The starting design was an antibody Fv that lay across a largely acidic face of its target, an (S)-ureidoglycine aminohydrolase cupin domain-containing protein from Microbacterium.

Target sequence: MTRLEPFQPLDVAAVDVAGISVPDDLRLEGEPSTGFIDVAVVGDTTVGIWEMTAGSMRDIEADEVFVVVSGEATVELIGEDGQVTRTIELRAGSLCRLETGMLTRWHVPVALRKVYILRDIEPEP

Starting design: VH: QVQLQESGPGLVKPSQTLSLTCSFSGFSFNEFKGAVGWIRQPSGKGLEWLAHIRRTGRKNYNPSLKSRLTISKDTSKNQVSLKITSVTAADTAVYFCARIDGGAAALDSWGQGTLVTVSS VL: DIQMTQSTSSLSASVGDRVTITCRASQSVKLNLNWYQQKPGKAVKLLIYWADILKSGVPSRFSGSGSGTDYTLTISSLQQEDFATYFCQQMDFKSGTFGQGTKLEIK

Computed backbone of the complex, before any changes:
Amino acid sequence: MTRLEPFQPLDVAAVDVAGISVPDDLRLEGEPSTGFIDVAVVGDTTVGIWEMTAGSMRDIEADEVFVVVSGEATVELIGEDGQVTRTIELRAGSLCRLETGMLTRWHVPVALRKVYILRDIEPEP
Amino acid sequence: QVQLQESGPGLVKPSQTLSLTCSFSGFSFNEFKGAVGWIRQPSGKGLEWLAHIRRTGRKNYNPSLKSRLTISKDTSKNQVSLKITSVTAADTAVYFCARIDGGAAALDSWGQGTLVTVSS
Amino acid sequence: DIQMTQSTSSLSASVGDRVTITCRASQSVKLNLNWYQQKPGKAVKLLIYWADILKSGVPSRFSGSGSGTDYTLTISSLQQEDFATYFCQQMDFKSGTFGQGTKLEIK
Repeated sequence: MTRLEPFQPLDVAAVDVAGISVPDDLRLEGEPSTGFIDVAVVGDTTVGIWEMTAGSMRDIEADEVFVVVSGEATVELIGEDGQVTRTIELRAGSLCRLETGMLTRWHVPVALRKVYILRDIEPEP
Repeated sequence: QVQLQESGPGLVKPSQTLSLTCSFSGFSFNEFKGAVGWIRQPSGKGLEWLAHIRRTGRKNYNPSLKSRLTISKDTSKNQVSLKITSVTAADTAVYFCARIDGGAAALDSWGQGTLVTVSS
Repeated sequence: DIQMTQSTSSLSASVGDRVTITCRASQSVKLNLNWYQQKPGKAVKLLIYWADILKSGVPSRFSGSGSGTDYTLTISSLQQEDFATYFCQQMDFKSGTFGQGTKLEIK
């Protein structure tokens, strides 16, 4: 299992991330696959690597920050009426914040790999 | 393919703790974007969401029951467990385990359910 | 806390009828709305999510519509196997709240 050990840098581009085909009802275009691997827990966050191969899909987002390492994407935010309310363009070096519950559509022309940081452990009251 | 199976005590006495286990197959919790959760249905009544847990350990509980609920996971066994403390007759229900698909935000696969009766 | 209301608890219809089942949320759910079918002795089935996206394998006679607080499930030509109880649900990963259910019965 690939882990980010203290003082041992990890080459994000070289990590194997096994993908699963996006189900038909979430797929919009092409035959994209997605996959991820968690590499560390730091405090109350989980750090990992996510990949989407070329294609388009629907998704619902979690509370995360990510940086794009490679590839490109156009990501549409879907509003209450099903209309696109905002669109962002991602490329290597893009740093982005997502919030739980955002409805999105991802359009990936060149396979995208990102490092994510999830605040995924529920804080104590 | 995807299968979830509930396991529970069948009968529990009032004031005791109800413990349930969901065993699942056809997906790996660490490789699935989503969660595994619990829903219950008292006889002749509607469905009530109870709790769910993600691979990272993040939990969400039904606020009206939160003080009595504990959800946990055992990733190596592909299991999710629920405990309900201080049970009463109102906790008599069929308990379902289900998978939440993260992309759809929906319960895309359900177990067949297990009946738990709270009775003296 | 979001409340989900299905004002009709029971509905009678005949095979071939067009049937509409409604669901109202106490506040906007921004298309985070699902529909489920339950039959006695069978696993609950997801029909529709994101208000109007049909789950793979569900017959095309089922459709969903709505936005904000008001949502509907429509069966365009009712079949014998469609007699069941139907639940709407708001789901956003923080919570999941079901409507009371609407039982669709044979007339």

Residues are numbered sequentially along each chain, not by an antibody scheme. Heavy-chain Lys33, Arg54 and Arg55 formed salt bridges with target Asp59, Asp120 and Asp38, respectively. Light-chain Tyr49, Lys55 and Ser56 gathered around target Asp25, while light-chain Trp50 covered target Arg58 through Ile60, along with Leu103. CDR-L1 rested against target Glu80, and CDR-L3 against target Thr100. All structures and effects on binding described here came from computation, not experiment.

The first mutant carried light-chain V29I, which was predicted to be binding-neutral. Val29, in CDR-L1, had made no lasting contact with the target, and isoleucine only grazed target Glu80. The extra carbon apparently had little to engage, and the starting sequence remained the working design.

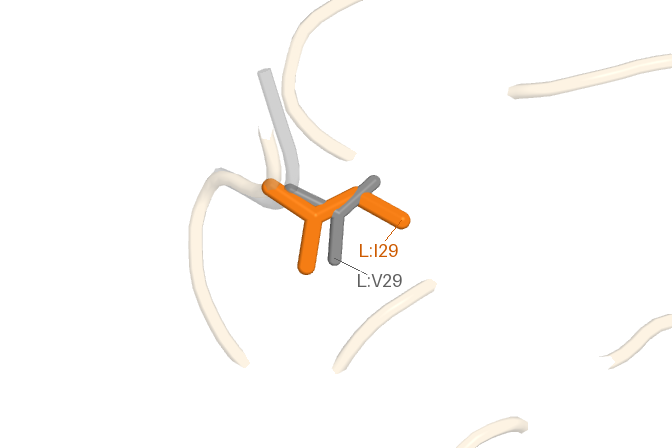
Light-chain V29I, with the old side chain gray and the new one orange; target residues, blue in these close-ups, are here too distant to be drawn. Only one of the repeated predictions is pictured each time, with dashes for its possible hydrogen bonds; the discussion ignores those that don't recur across predictions.

The mutant bearing light-chain L31G was expected to stick to the target less well than the working design. Leu31 had leaned against target Glu80, whereas glycine kept no stable contact, and the hydrogen bond from light-chain Ser56 to target Asp25 also disappeared. Even a glutamate offers methylene groups for a leucine to cover, and that burial was probably missed. Leucine stayed.

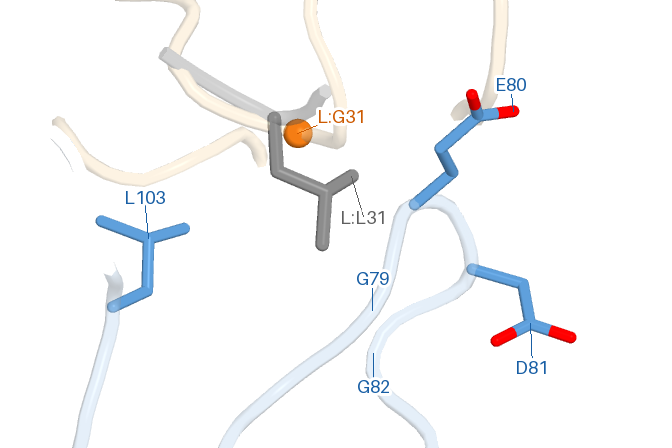
Light-chain L31G beside target Gly79, Glu80, Asp81, Gly82 and Leu103.

According to the model, the neighbouring replacement, light-chain N32I, likely enhanced binding. Asn32 had only skimmed target Ile60, Gly101 and Leu103. Isoleucine settled against target Leu103, and light-chain Leu31 now reached that residue too. This patch is mostly nonpolar, so a branched hydrocarbon plausibly suited it better than an amide in need of hydrogen-bond partners. N32I entered the working design.

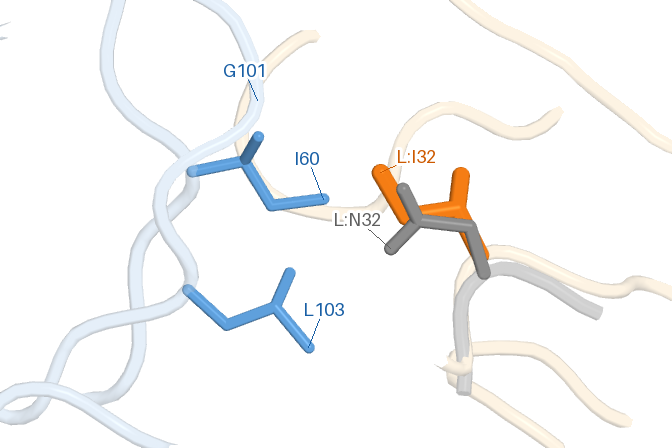
Light-chain N32I facing target Ile60, Gly101 and Leu103.

Applied together to the working design, heavy-chain T56H and light-chain W50Y strongly disfavored predicted binding. Heavy-chain Thr56, in CDR-H2, had touched target Thr46 and hydrogen-bonded to target Asp120. Histidine lay against target Asp38, Asp120 and Ile121, with its hydrogen bond going to Asp38 instead. Light-chain Tyr50 kept most of the tryptophan's footprint and bonded to the backbone of target Asp59. Elsewhere, heavy-chain Arg58 gained a bond to the backbone of target Arg119, and light-chain Ile53 met target Asp25. These contacts did not readily explain so large a loss, and neither replacement could be blamed alone. Both were dropped.

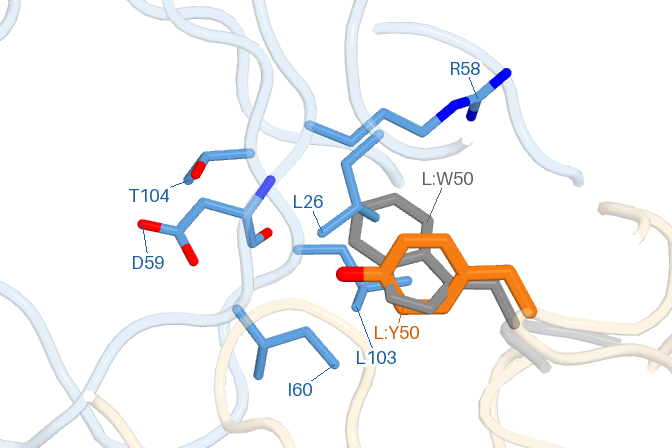
Light-chain W50Y among target Leu26, Arg58, Asp59, Ile60 and Leu103.

With heavy-chain K33Y, the Fv was computed to hold the target far more weakly than the working design did. Lys33, in CDR-H1, had paired with target Asp59 and donated a hydrogen bond to the backbone of target Ile60. Tyrosine made only glancing contact with target Phe36 and the stretch from Asp59 to Ala62. A neutral ring presumably could not stand in for a flexible, charged amine, and a new contact between light-chain Ile53 and target Asp25 did not compensate. Lysine was retained.

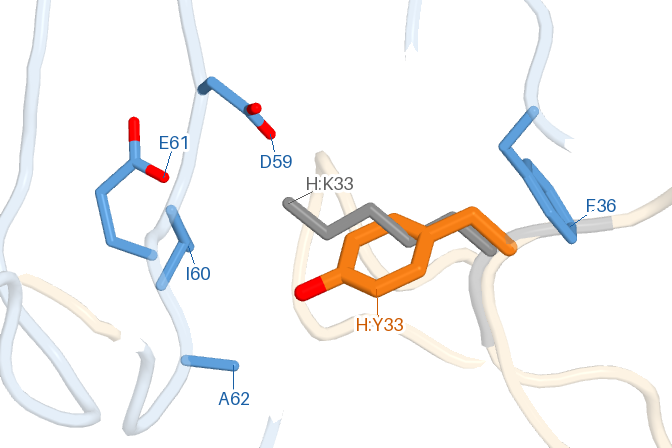
Heavy-chain K33Y near target Phe36, Asp59, Ile60, Glu61 and Ala62.

The model indicated that light-chain I32G likely diminished binding, and by a wide margin. Glycine gave up the isoleucine's contact with target Leu103. Light-chain Leu31 also left target Glu80 and heavy-chain Thr56 left target Thr46, although light-chain Lys55 gained contact with target Asp25. Taken with the asparagine result, this suggested that the position needed nonpolar bulk, and that merely removing the amide was not enough. Isoleucine stayed.

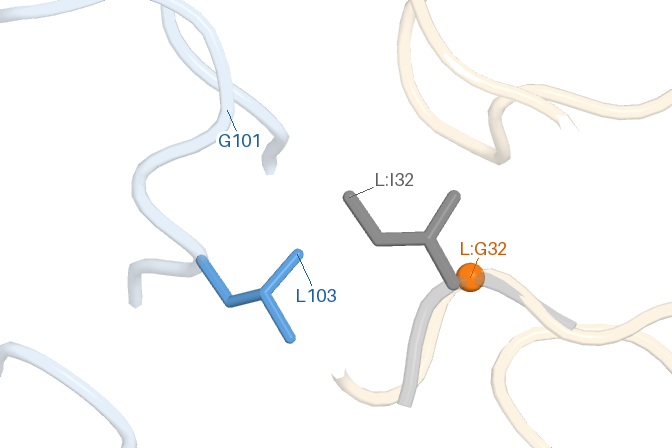
Light-chain I32G opposite target Gly101 and Leu103.

The light-chain pair I53D and F93S weighed heavily against binding in the prediction. In CDR-L2, Ile53 had lain along target Arg58, and aspartate turned that contact into a salt bridge. In CDR-L3, Phe93 had covered target Ile60, Ala62 and Thr100, while serine scarcely reached Thr100. Target Asp25 lost a hydrogen bond from light-chain Tyr49 and gained one from the backbone of light-chain Ser56. Lost nonpolar contact may have outweighed the new ion pair, but the two replacements could not be separated, and neither was kept.

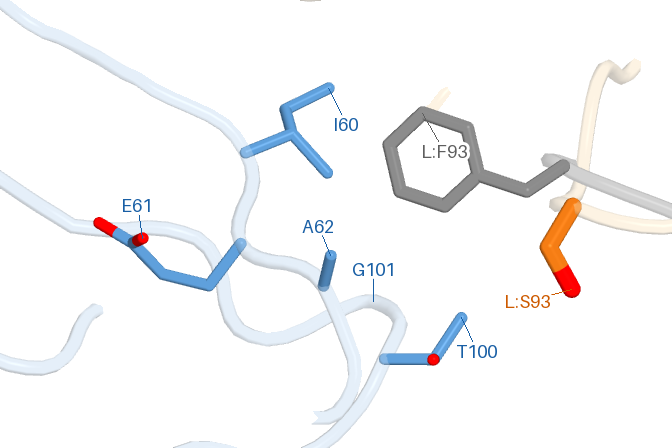
Light-chain F93S beside target Ile60, Glu61, Ala62, Thr100 and Gly101.

The mutant carrying light-chain K30F and F93I was predicted to bind less well than the working design. Phenylalanine at position 30 rested on target Glu80 as lysine had, though without a complementary charge. Isoleucine at position 93 kept target Thr100 but lost target Ile60 and Ala62. Farther off, heavy-chain Asn60 picked up target Pro123. Either the missing charge or the smaller CDR-L3 footprint could have been responsible, and the pair was set aside.

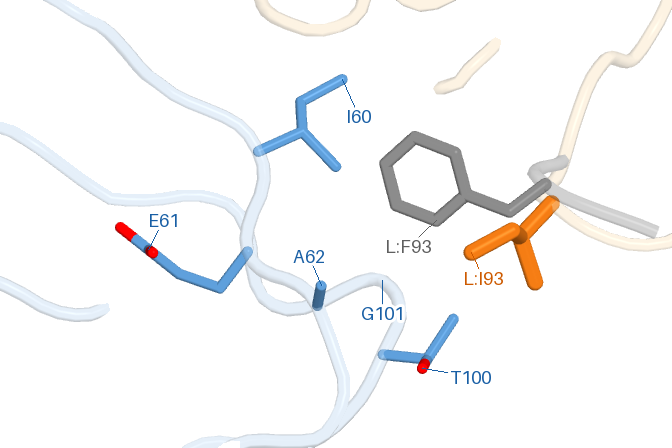
Light-chain F93I with target Ile60, Glu61, Ala62, Thr100 and Gly101.

By the model's account, light-chain K30G likely had no real effect on binding. Glycine only brushed target Glu80, where lysine had lain against it, and heavy-chain Thr56 gained a hydrogen bond to the backbone of target Asp120. The lysine thus seemed dispensable, which made lost charge a less likely explanation for the preceding mutant. The working design was unchanged.

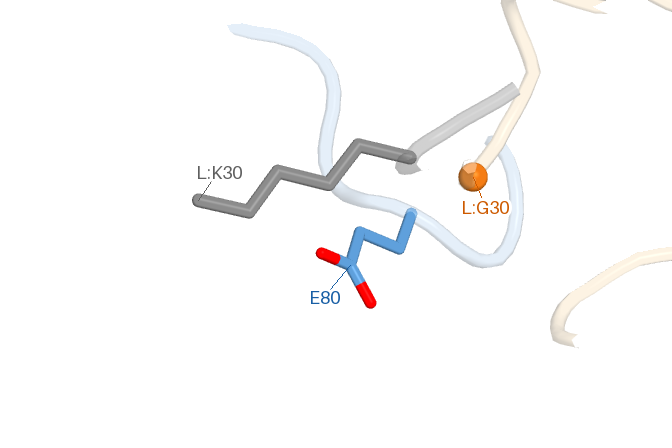
Light-chain K30G next to target Glu80.

Introduced into the working design, heavy-chain G103N favored computed binding. Gly103, in CDR-H3, had hovered at the edge of contact with target Leu26, Asp59 and Ile60. Asparagine nestled against Leu26, hydrogen-bonded to Asp59, and joined its main chain to that of Ile60 through another hydrogen bond. It appeared to fill a gap with a polar group that had a partner waiting, perhaps settling the loop as well. The replacement was carried forward.

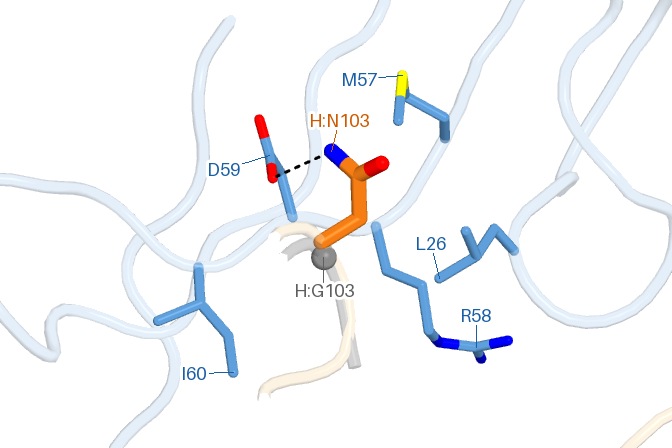
Heavy-chain G103N alongside target Leu26, Met57, Arg58, Asp59 and Ile60.

The Fv bearing light-chain Y49R and I53E was expected to grip the target far less well than the working design. Tyr49, a framework residue, had touched target Asp25 and Leu26 and hydrogen-bonded to both the side chain and backbone of Asp25. Arginine kept the Leu26 contact and formed a salt bridge with Asp25, while light-chain Glu53 stayed against target Arg58 and paired with its charge. However, light-chain Lys55 lost its salt bridge to target Asp25, light-chain Ser56 lost its bond to that residue's backbone, and heavy-chain Arg58 left target Ile121. The new ion pairs seemed to come at the expense of a better-fitting network, and both replacements were discarded.

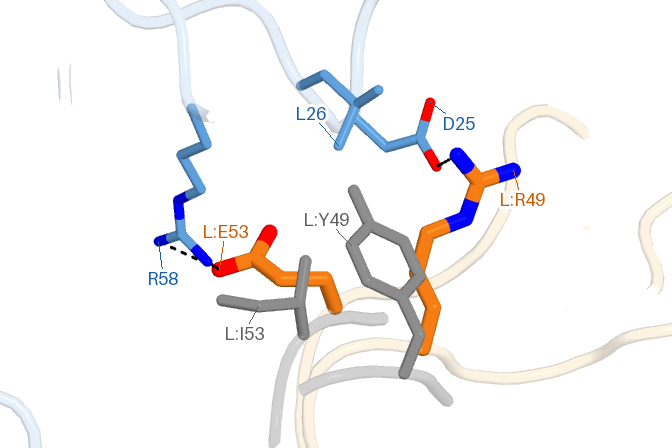
Light-chain Y49R and I53E around target Asp25, Leu26 and Arg58.

The model suggested that heavy-chain R58N with light-chain F93N likely left binding about the same. Heavy-chain Arg58 had run along target Asp120 through Glu122, forming a salt bridge with Asp120 and a hydrogen bond to its backbone. Asparagine still touched Asp120 and bonded to the backbone of target Ile121. Light-chain Asn93 kept target Thr100 but lost the contact phenylalanine had been making with target Glu61. Unless opposing effects cancelled, neither large side chain was essential. The pair was not adopted.

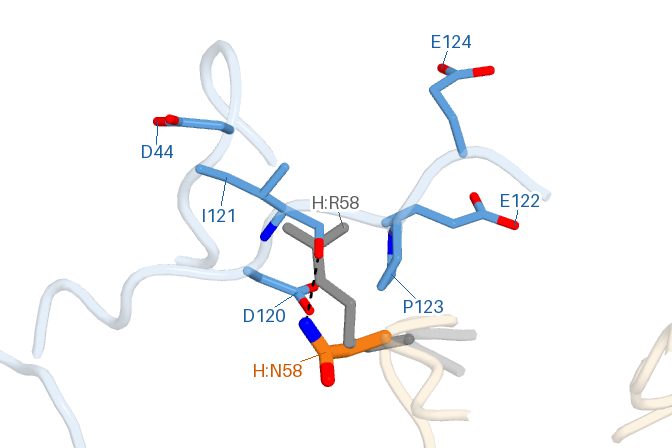
Heavy-chain R58N near target Asp44 and the segment from Asp120 to Glu124.

Made together, light-chain W50T and M91Q favored binding in the calculation. Threonine retained target Leu103 but gave up the tryptophan's contacts with target Arg58, Asp59 and Ile60. Position 91, in CDR-L3, had no persistent target contact as either methionine or glutamine. The contacts therefore did not explain the gain, and neither replacement could take the credit alone. Both entered the working design.

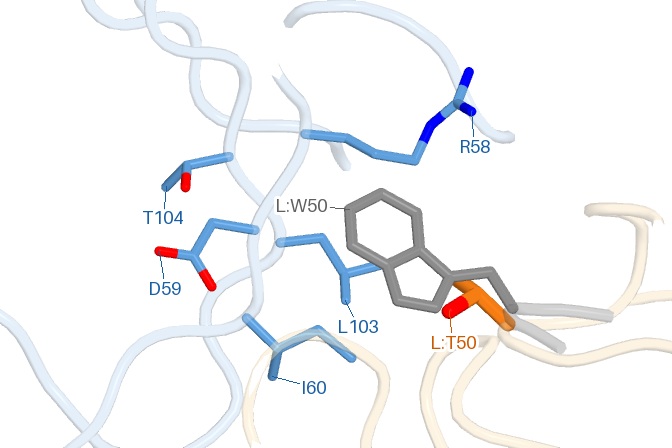
Light-chain W50T facing target Arg58, Asp59, Ile60, Leu103 and Thr104.

The mutant with heavy-chain N103G was predicted to stick less well than the working design. Returning to glycine removed the hydrogen bonds to target Asp59 and Ile60 and the close fit against target Leu26, leaving only faint contact. This mirrored the forward replacement and indicated that the asparagine still mattered with the altered light chain. Asparagine stayed.

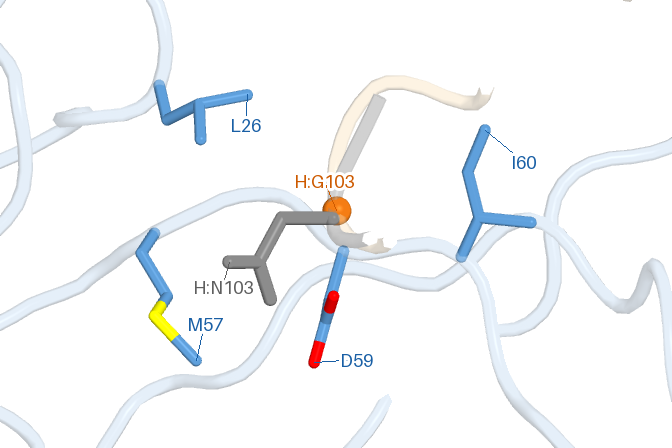
Heavy-chain N103G beside target Leu26, Met57, Asp59 and Ile60.

The best design overall combined heavy-chain G103N with light-chain N32I, W50T and M91Q. It was predicted to bind far better than the starting design, and its interface was modelled with confidence.

Final design: VH: QVQLQESGPGLVKPSQTLSLTCSFSGFSFNEFKGAVGWIRQPSGKGLEWLAHIRRTGRKNYNPSLKSRLTISKDTSKNQVSLKITSVTAADTAVYFCARIDGNAAALDSWGQGTLVTVSS VL: DIQMTQSTSSLSASVGDRVTITCRASQSVKLILNWYQQKPGKAVKLLIYTADILKSGVPSRFSGSGSGTDYTLTISSLQQEDFATYFCQQQDFKSGTFGQGTKLEIK

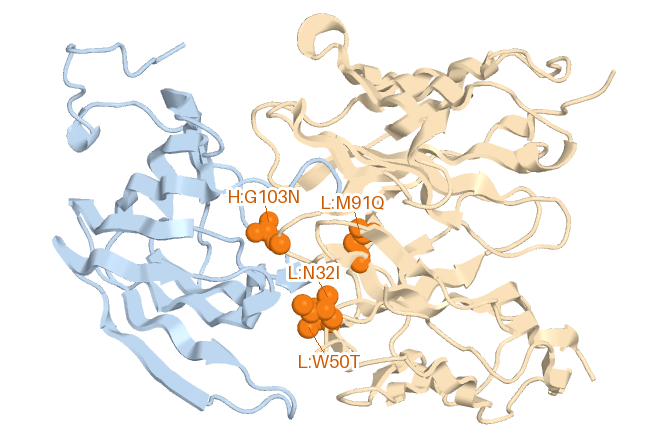
The final complex, with the target pale blue, the binder pale orange, and side chains that differ from the start as orange spheres.

The predictions favored a binder that met target Asp59 and the Ile60 backbone with well-placed polar groups, namely lysine at heavy-chain 33 and asparagine at heavy-chain 103. Around target Leu103 and Glu80, they favored aliphatic bulk from light-chain Leu31 and Ile32. Light-chain Thr50 also touched that patch, though it was tested only with Gln91. Heavy-chain Arg55 and Lys66 paired with target Asp38 and Glu124 but were never varied, while light-chain 29 and 30 each tolerated a change.

The predictions disfavored glycine at light-chain 31 or 32 or heavy-chain 103, and tyrosine at heavy-chain 33. On the weaker evidence of paired replacements, they also favored keeping heavy-chain Thr56 on target Asp120, nonpolar light-chain Ile53 along target Arg58, and light-chain Tyr49, Lys55 and Ser56 around target Asp25. Trading those light-chain contacts for new salt bridges was the move to avoid, since both mutants that did so were predicted to bind far worse.